# Reading a nanobody interface with a UPF0102 protein

Our target today is C0593_11305, a UPF0102 family protein from a Marinilabiliales bacterium. The site runs along a helical stretch near its N-terminus and takes in neighbouring strands and loops. Our binder is a 122-residue nanobody.

Here is the target: MAKHLETGKQGENIAADYIASKKYKILARNWTAGHLELDIVAKKDNMLIIVEVKTRSGNLEMYNPAIAVNKQKQRQLIRAANRYILAYNINEEVRFDIISVFINGNEHAISHLEDAFYPTL

And here is the starting design: QVQLVESGGGLVQAGGSLRLSCAASGSTSGINAMGWYRQAPGKQRELVAVIYNNGYTIYADSVEGRSTISSDNAKNTVYLQLSSLKPEDTAVYYCNAKDVSGGYLDGDDQYWGQGTQVTVSS

In silico complex, binder last:
């Protein structure tokens, strides 16, 4: 139980540190509005970036990021992002990214998929 | 509670080197990462480097190739070696520790030191 929670939190911390290293400005982490949640909200190049973090064990070579977030989760992220946009009067374009953090003993790998999906109206 | 104490800051000429130290004390068993951030006057605090308890490291692009973060787990201490220093490296450097043993909702499970000034003269 505790190790599982620590691994997920570690993955989120790694993802946040990774995008900070790439000059993203983190605006919020684990932002909530009711039951809606956003893992990381960031800004870069006048874009609002919504980052979903997936922590995994296993081999990066077998990973297919296109299936990392299913359609139901995409809809939830879009709803949460819209709530954030309204709450903070955001006028920038919005981009949805997925960061997968692979933790395998003392080895780590990071996959950052920019523009992972587009909101449908 | 975790207390973080930085040392090793100071005045150095451009091209020089410094080694910063940060010692953690208190309830440290839940800490899985320690690192360094810096804040120049009028600028936002930015990441410099982080080391995780399994040895994984992340460096900001601005210091990659000029910095090395390392840890001494027996002393709960992390070090940041900065080399080839430039005037733009002038900032207050803050030690940071991330605790993963807390609750399921992310609050600020981070601890911060008081900061140590690094000044790089041209």
């Amino acid at each position: 139980m505790a190790k599982h929670l620590e691994t997920g939190k570690q993955g989120e911390n790694i993802a946040a540190d990774y995008i900070a290293s790439k000059k993203y400005k983190i605006l919020a982490r684990n932002w909530t509005a009711g039951h809606l949640e956003l893992d990381i909200v960031a800004k870069k190049d006048n874009m609002l970036i919504i980052v979903e973090v997936k922590t995994r064990s296993g081999n990066l070579e077998m990973y297919n990021p296109a299936i990392a977030v299913n359609k139901q989760k995409q809809r939830q992220l879009i709803r949460a992002a819209n709530r954030y946009i309204l709450a903070y009067n955001i006028n920038e374009e919005v981009r949805f990214d997925i960061i997968s953090v692979f933790i395998n003993g003392n080895e780590h790998a990071i996959s950052h998929l920019e523009d992972a999906f587009y909101p449908t109206l | 509670q975790v207390q973080l104490v930085e040392s090793g800051g100071g005045l150095v000429q451009a091209g020089g080197s410094l080694r910063l130290s940060c010692a953690a004390s208190g309830s440290t068993s839940g800490i899985n990462a320690m690192g360094w951030y810096r804040q120049a006057p009028g600028k936002q605090r930015e990441l410099v480097a982080v080391i995780y308890n399994n040895g994984y490291t992340i460096y900001a692009d601005s210091v990659e190739g000029r910095s090395t973060i390392s840890s001494d787990n027996a002393k709960n201490t992390v070090y940041l070696q900065l080399s080839s220093l430039k005037p733009e490296d002038t900032a207050v450097y803050y030690c940071n520790a991330k605790d993963v043993s807390g609750g399921y909702l992310d609050g600020d499970d981070q601890y911060w030191g008081q900061g140590t000034q690094v000044t790089v003269s041209s």

Numbering is sequential along each chain, without an antibody numbering scheme. Every structure and outcome we discuss is computed, and none is measured at the bench.

At the start, the binder's CDR2 lies against target Asn13, Ile14, Asp17, Tyr18 and His108. Its CDR3 reaches from target Leu5 to Asp17, while framework residues meet Ser21, Lys22 and their surroundings. At each step we mutate the best design so far, which I'll call the parent.

## CDR2 against the helix

We begin with Y52L, Y56F and Y59L together. Binder Tyr52 packs against target Ile14 and hydrogen-bonds to Asp17 and the backbone of Asn13. Tyr56 rests on target His108, and Tyr59 only grazes Ser21. Computationally, the triple mutant binds unfavorably compared with the parent. It has no reliable placement on the target, and we can't yet say which mutation is responsible.

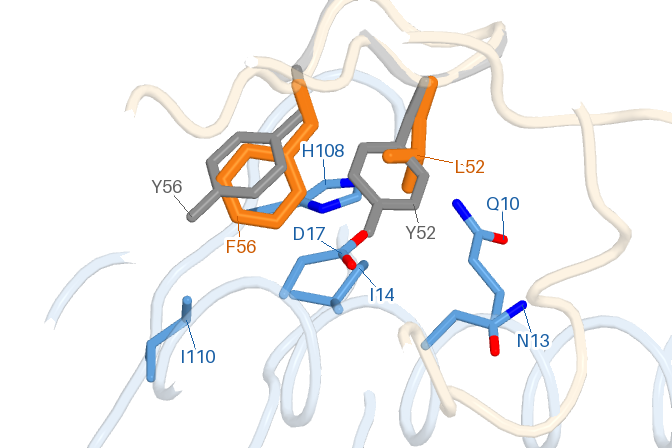
Y52L and Y56F laid onto the parent's pose, with old side chains gray, new ones orange, and target residues including Ile14, Asp17 and His108 blue. These views use one predicted model apiece and draw its polar contacts as dashes; a bond that most other predictions lack is treated as absent in the text.

Now take Y52V alone, putting a short, branched side chain where the tyrosine meets target Asn13, Ile14 and Asp17. Relative to the parent, it is predicted to bind worse. Again the pose is uncertain. Valine presumably lacks both the reach and the polar tip for these contacts.

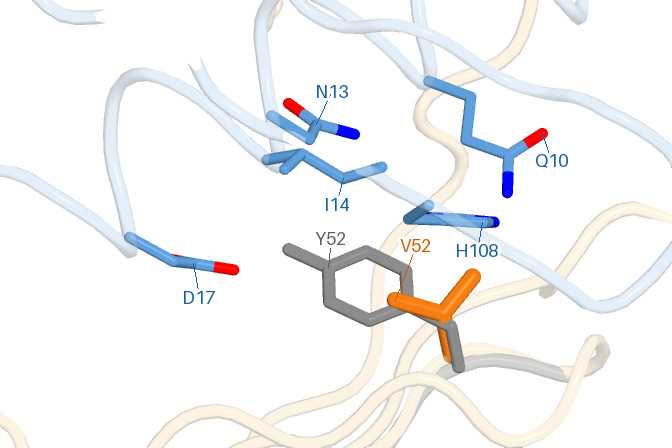
Y52V laid onto the parent's pose, beside target Asn13, Ile14 and Asp17.

Y52M offers those same target residues something longer and more flexible. For this variant, predicted binding deteriorates, and no dependable pose emerges. Methionine could cover a hydrophobic surface, but it has no hydrogen-bond donor to offer a carboxylate.

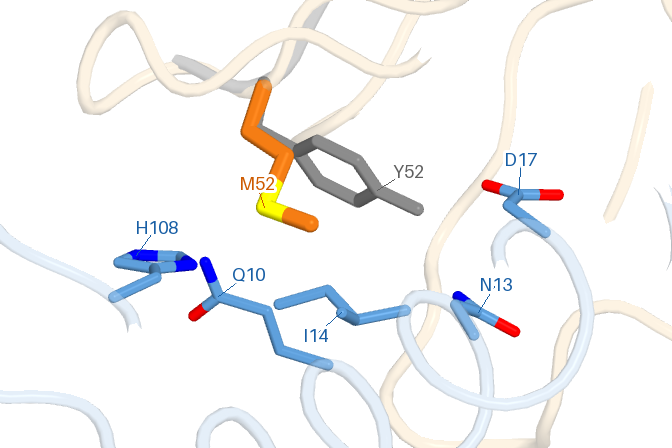
Y52M laid onto the parent's pose, near target Asn13, Ile14 and Asp17.

Y52F keeps the ring that lies on target Ile14 and removes only the hydroxyl. Computationally, it binds less favorably than the parent, and its placement is unresolved too. This is a clean comparison, and it suggests that the hydroxyl matters, probably through its bond to target Asp17. We still have the starting design as parent.

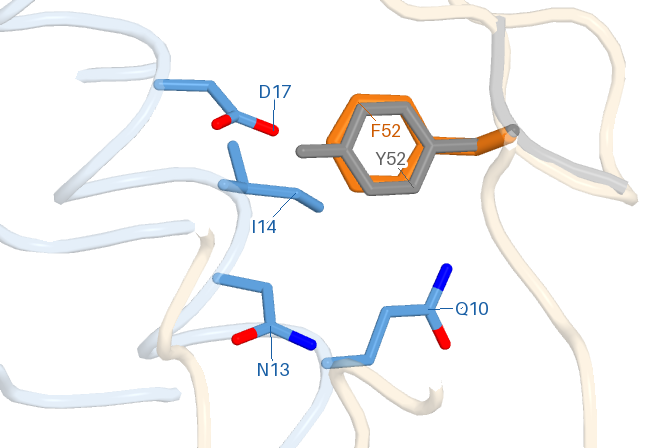
Y52F laid onto the parent's pose, with target Gln10, Asn13, Ile14 and Asp17.

## Position 33 in CDR1

Next comes A33S, at a binder residue with no consistent contact with the target. Relative to the parent, it is predicted to bind better, so we carry it forward.

Ser33 makes no lasting contact either. Elsewhere, binder Glu46 gains a salt bridge to target Lys23, and Tyr56 now packs against target Ile110. Binder Lys98 stops packing on target Asn13, and Asp109 lets go of target Lys9. The serine may alter how the loops sit, but the contacts don't really explain the gain.

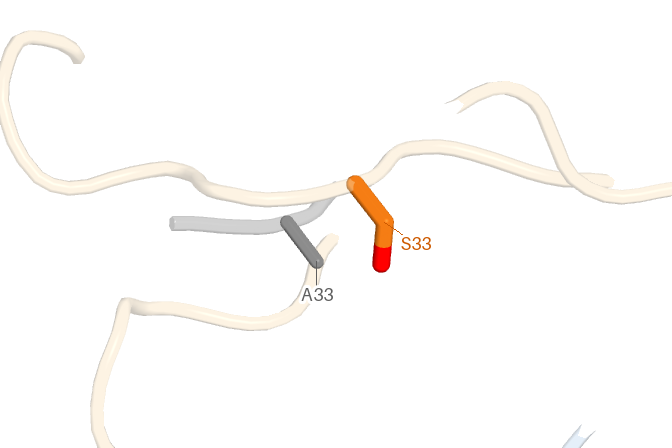
A33S, with no target residue close enough to be drawn.

## The CDR2 surface over Ile14, Asp17 and Tyr18

Binder Ile58 fits against target Ile14, Asp17 and Tyr18, and I58W puts a large indole there. For this variant, predicted binding deteriorates sharply. With no trustworthy pose, we can only infer that the space is too tight for tryptophan.

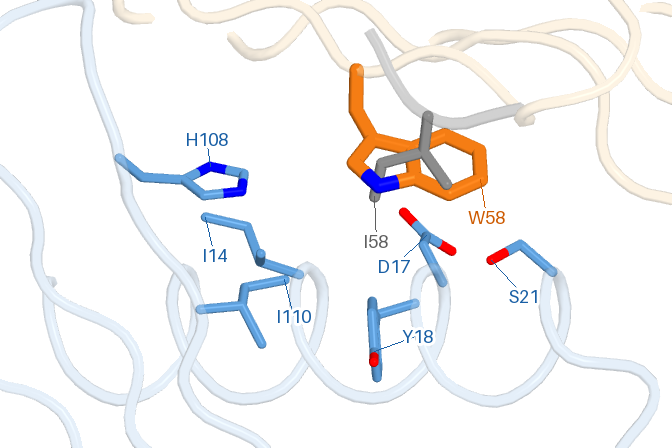
I58W among target Ile14, Asp17, Tyr18 and Ser21.

I58T makes that same packing residue smaller and more polar. It comes with S101D, at a CDR3 serine that just brushes target Lys9. Computationally, the pair binds far less favorably than the parent and has no settled pose. Threonine may give up useful hydrophobic packing, though the new aspartate could also be to blame.

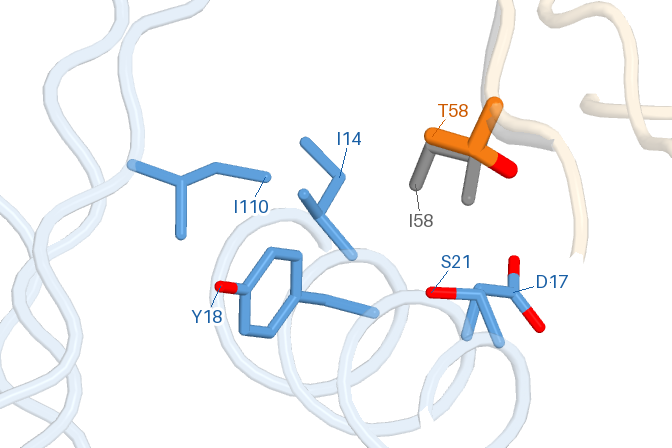
I58T laid onto the parent's pose, facing target Ile14, Asp17 and Tyr18.

We return to binder Tyr52, which in this parent packs against target Ile14 and hydrogen-bonds to Asp17. The mutation is Y52W. Relative to the parent, it is predicted to bind much worse, again without a credible pose. Tryptophan does have a donor, but in a different place on a bulkier ring. Taken together, the replacements suggest that this spot needs tyrosine's particular pairing of shape and hydroxyl.

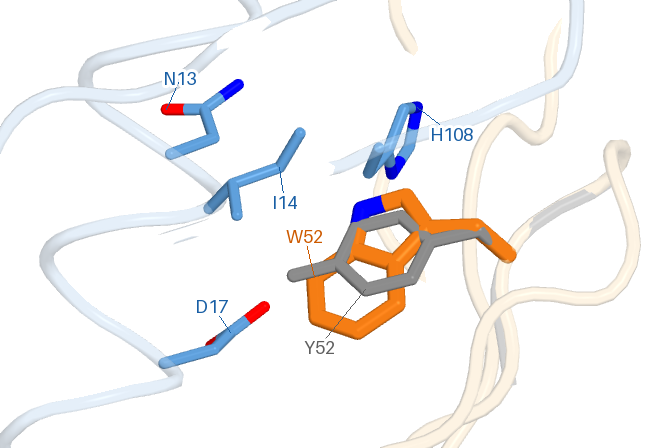
Y52W laid onto the parent's pose, next to target Asn13, Ile14 and Asp17.

## The loops around Lys9 and Gln10

V100W enlarges a CDR3 residue that only lightly touches target Lys9 and Asn13. For this variant, modelled binding deteriorates. Yet Trp100 packs against target Leu5, Gln10 and Asn13, and binder Tyr104 picks up target Lys9 and Asn30. Perhaps accommodating the indole costs more than these contacts return. Notice that touching more of the target needn't make a better design.

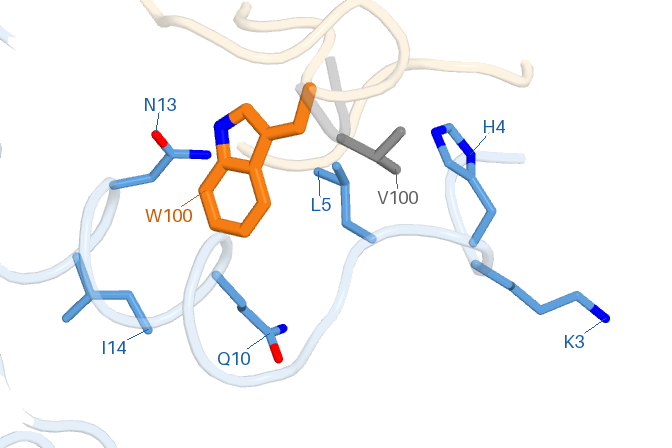
V100W with target residues including Leu5, Gln10 and Asn13.

In CDR1, binder Asn32 skims target Gln10, and N32D gives it a negative charge with little change in shape. Computationally, this binder compares favorably with the parent and takes its place.

Asp32 now packs against target Gln10, as does binder Val100. Binder Asp109 regains its salt bridge to target Lys9, while the bridge from Glu46 to target Lys23 goes. A plausible reading is that the carboxylate suits the glutamine's amide and helps seat this end of the interface.

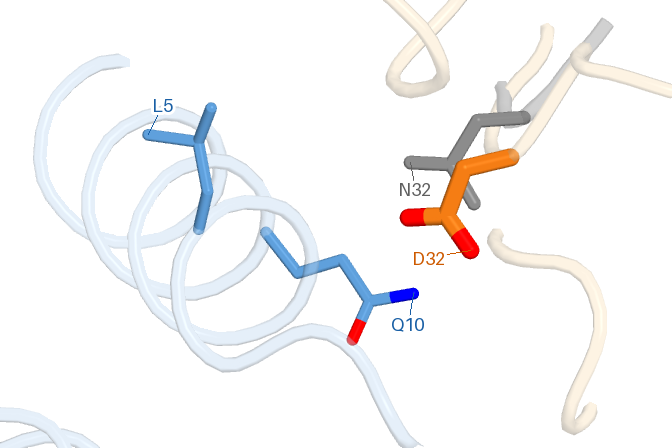
N32D beside target Leu5 and Gln10.

## Across the CDRs, from Gln10 to Ile110

The next step combines D32L, I58Y and Y59H. Binder Asp32 lies against target Gln10, Ile58 against Asp17 and Tyr18, and Tyr59 at the fringe of Ser21. Relative to the parent, the combination is predicted to bind far worse, and it can't be placed with confidence. Another large ring at position 58 may crowd the helix, or leucine may suit Gln10 poorly. We can't separate the effects.

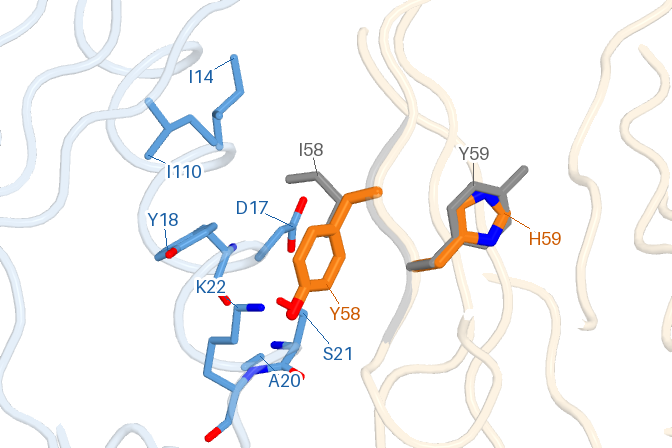
I58Y and Y59H laid onto the parent's pose, near target Asp17, Tyr18 and Ser21.

Y56L and Y104A each remove a tyrosine. Binder Tyr56 packs against target His108 and Ile110, while Tyr104 now has only a glancing contact with target Lys9. For this variant, predicted binding improves, and we keep both mutations.

Leu56 holds the old contacts and adds target Ile14, while Ala104 just reaches target Arg29. Binder Tyr52 gains packing on target Gln10 and Asn13 and recovers its bond to the Asn13 backbone. The binder loses the hydrogen bond from Asn54 to target His108 and the bridge from Asp109 to target Lys9. Leucine may fit this largely hydrophobic patch better and let Tyr52 settle in, although Y104A could share the credit.

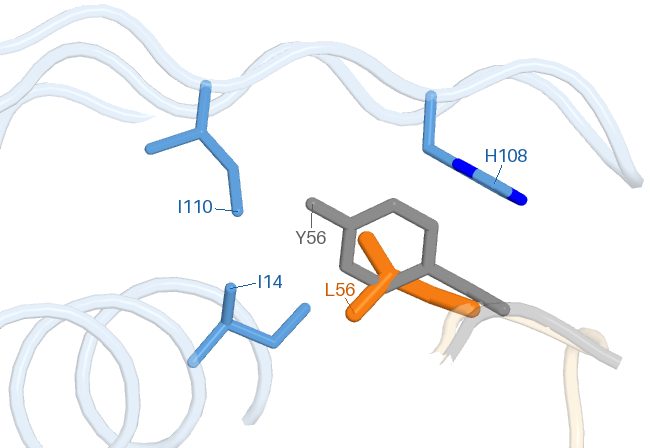
Y56L against target Ile14, His108 and Ile110.

Now consider L56W, S101P and L105H. Binder Leu56 covers target Ile14, His108 and Ile110. Ser101 is in faint contact with target Lys9, and Leu105 packs against target Ile26 and Ala28. Computationally, this variant binds much less favorably than the parent.

The pose shifts. Trp56 keeps the same partners, Pro101 packs against target Lys9, and binder Leu47 gains target Ala20, but His105 makes no stable contact. Binder Tyr52 loses the contacts it has just made with target Gln10 and Asn13. The indole may be levering CDR2 out of position, though either CDR3 mutation could contribute.

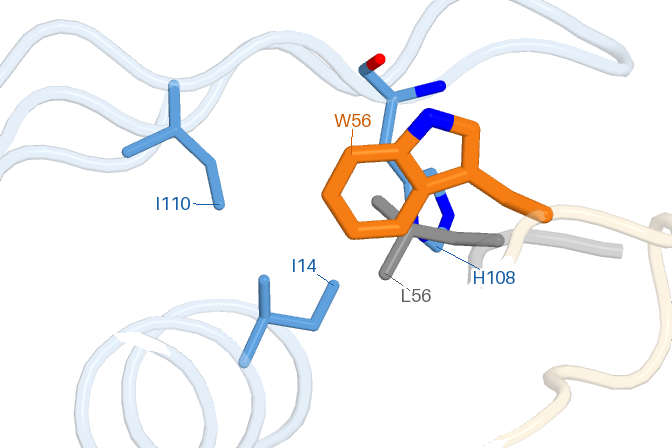
L56W with target Ile14, His108 and Ile110.

## CDR3 along Lys9 and Asn13

In the parent, binder Val100 packs against target Gln10, and its backbone hydrogen-bonds to Asn13. V100P constrains that backbone and removes its NH. Relative to the parent, it is predicted to bind about the same, so the parent stays.

Pro100 packs against target Lys9 instead. Binder Ile58 loses target Ile14, and Leu105 loses target Ile26 and Ala28. Since proline is tolerated and tryptophan is unfavorable, compactness may matter more here than any particular contact.

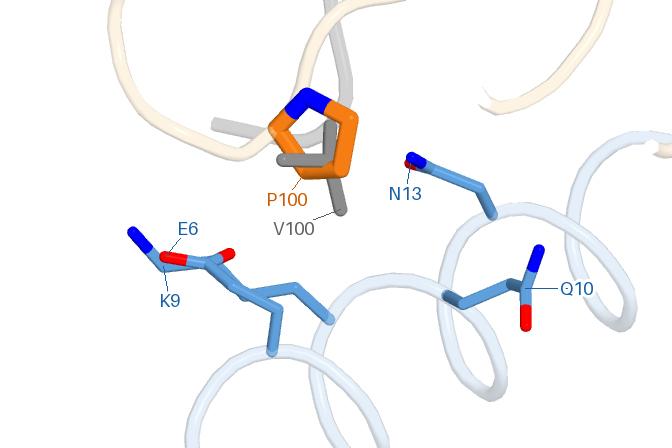
V100P near target Glu6, Lys9, Gln10 and Asn13.

G55S, K98R and D108G arrive together. Binder Gly55 sits at the edge of target His108, Lys98 forms a salt bridge with target Asp17, and Asp108 has no regular partner on the target. For this variant, modelled binding improves, and all three are carried forward.

Arg98 keeps the salt bridge and adds packing on target Asn13, despite coming near the like charge of target Arg29. Ser55 grazes target Asn106 and His108, and Gly108 remains out of contact. The backbones of binder Gly102 and Gly107 gain hydrogen bonds to target Lys9 and Asn13, respectively. Binder Val100 loses its bond to Asn13, and Leu105 leaves target Ile26 and Ala28. Arginine's broad tip and glycine's flexibility might both help CDR3 lie along the helix, but no variant isolates either.

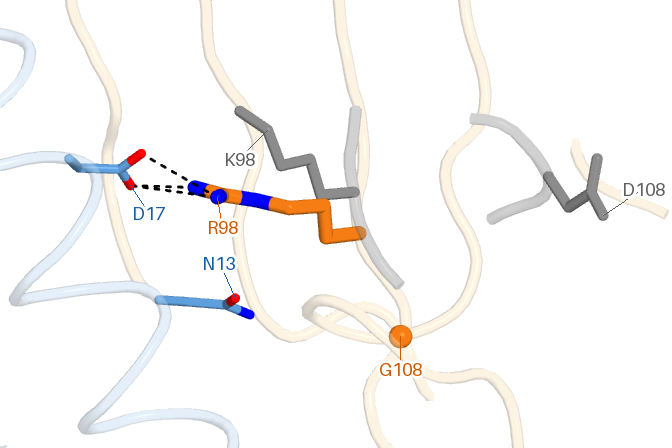
K98R and D108G, shown with target Asn13 and Asp17.

## The whole interface

That gives us our best design, carrying N32D, A33S, G55S, Y56L, K98R, Y104A and D108G. It is predicted to bind far better than the start, with a confidently modelled interface.

Its sequence is: QVQLVESGGGLVQAGGSLRLSCAASGSTSGIDSMGWYRQAPGKQRELVAVIYNNSLTIYADSVEGRSTISSDNAKNTVYLQLSSLKPEDTAVYYCNARDVSGGALDGGDQYWGQGTQVTVSS

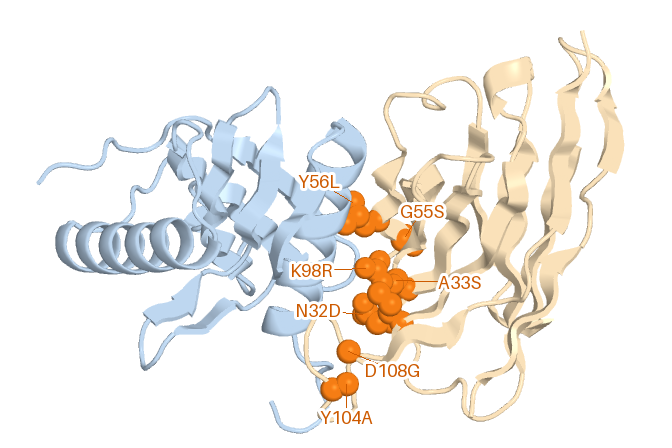
The final complex, with the target pale blue, the binder pale orange, and side chains that differ from the start as orange spheres.

So what does this target want? The predictions favor an interface built around its Ile14 and Asp17. Binder position 52 calls for tyrosine, which packs along the helix and hydrogen-bonds to Asp17. Beside it, they favor medium-sized aliphatic residues: Ile58 against target Ile14, Asp17 and Tyr18, and Leu56 against target Ile14, His108 and Ile110. A positive side chain at binder position 98 pairs with Asp17 in both the starting and final models.

Around that core, the predictions favor Asp32 facing target Gln10, serine at 33, and a compact residue at 100, in a CDR3 whose backbone bonds to target Lys9 and Asn13. Framework Leu47 and Asp61 hold the other end of the helix, around target Ser21 and Lys22, though neither is varied here.

What they disfavor is replacing Tyr52, even with phenylalanine, and adding bulk. Tryptophan fares poorly on its own at binder positions 52, 58 and 100, and in combination at 56. On this surface, the models favor a close fit over a bigger side chain.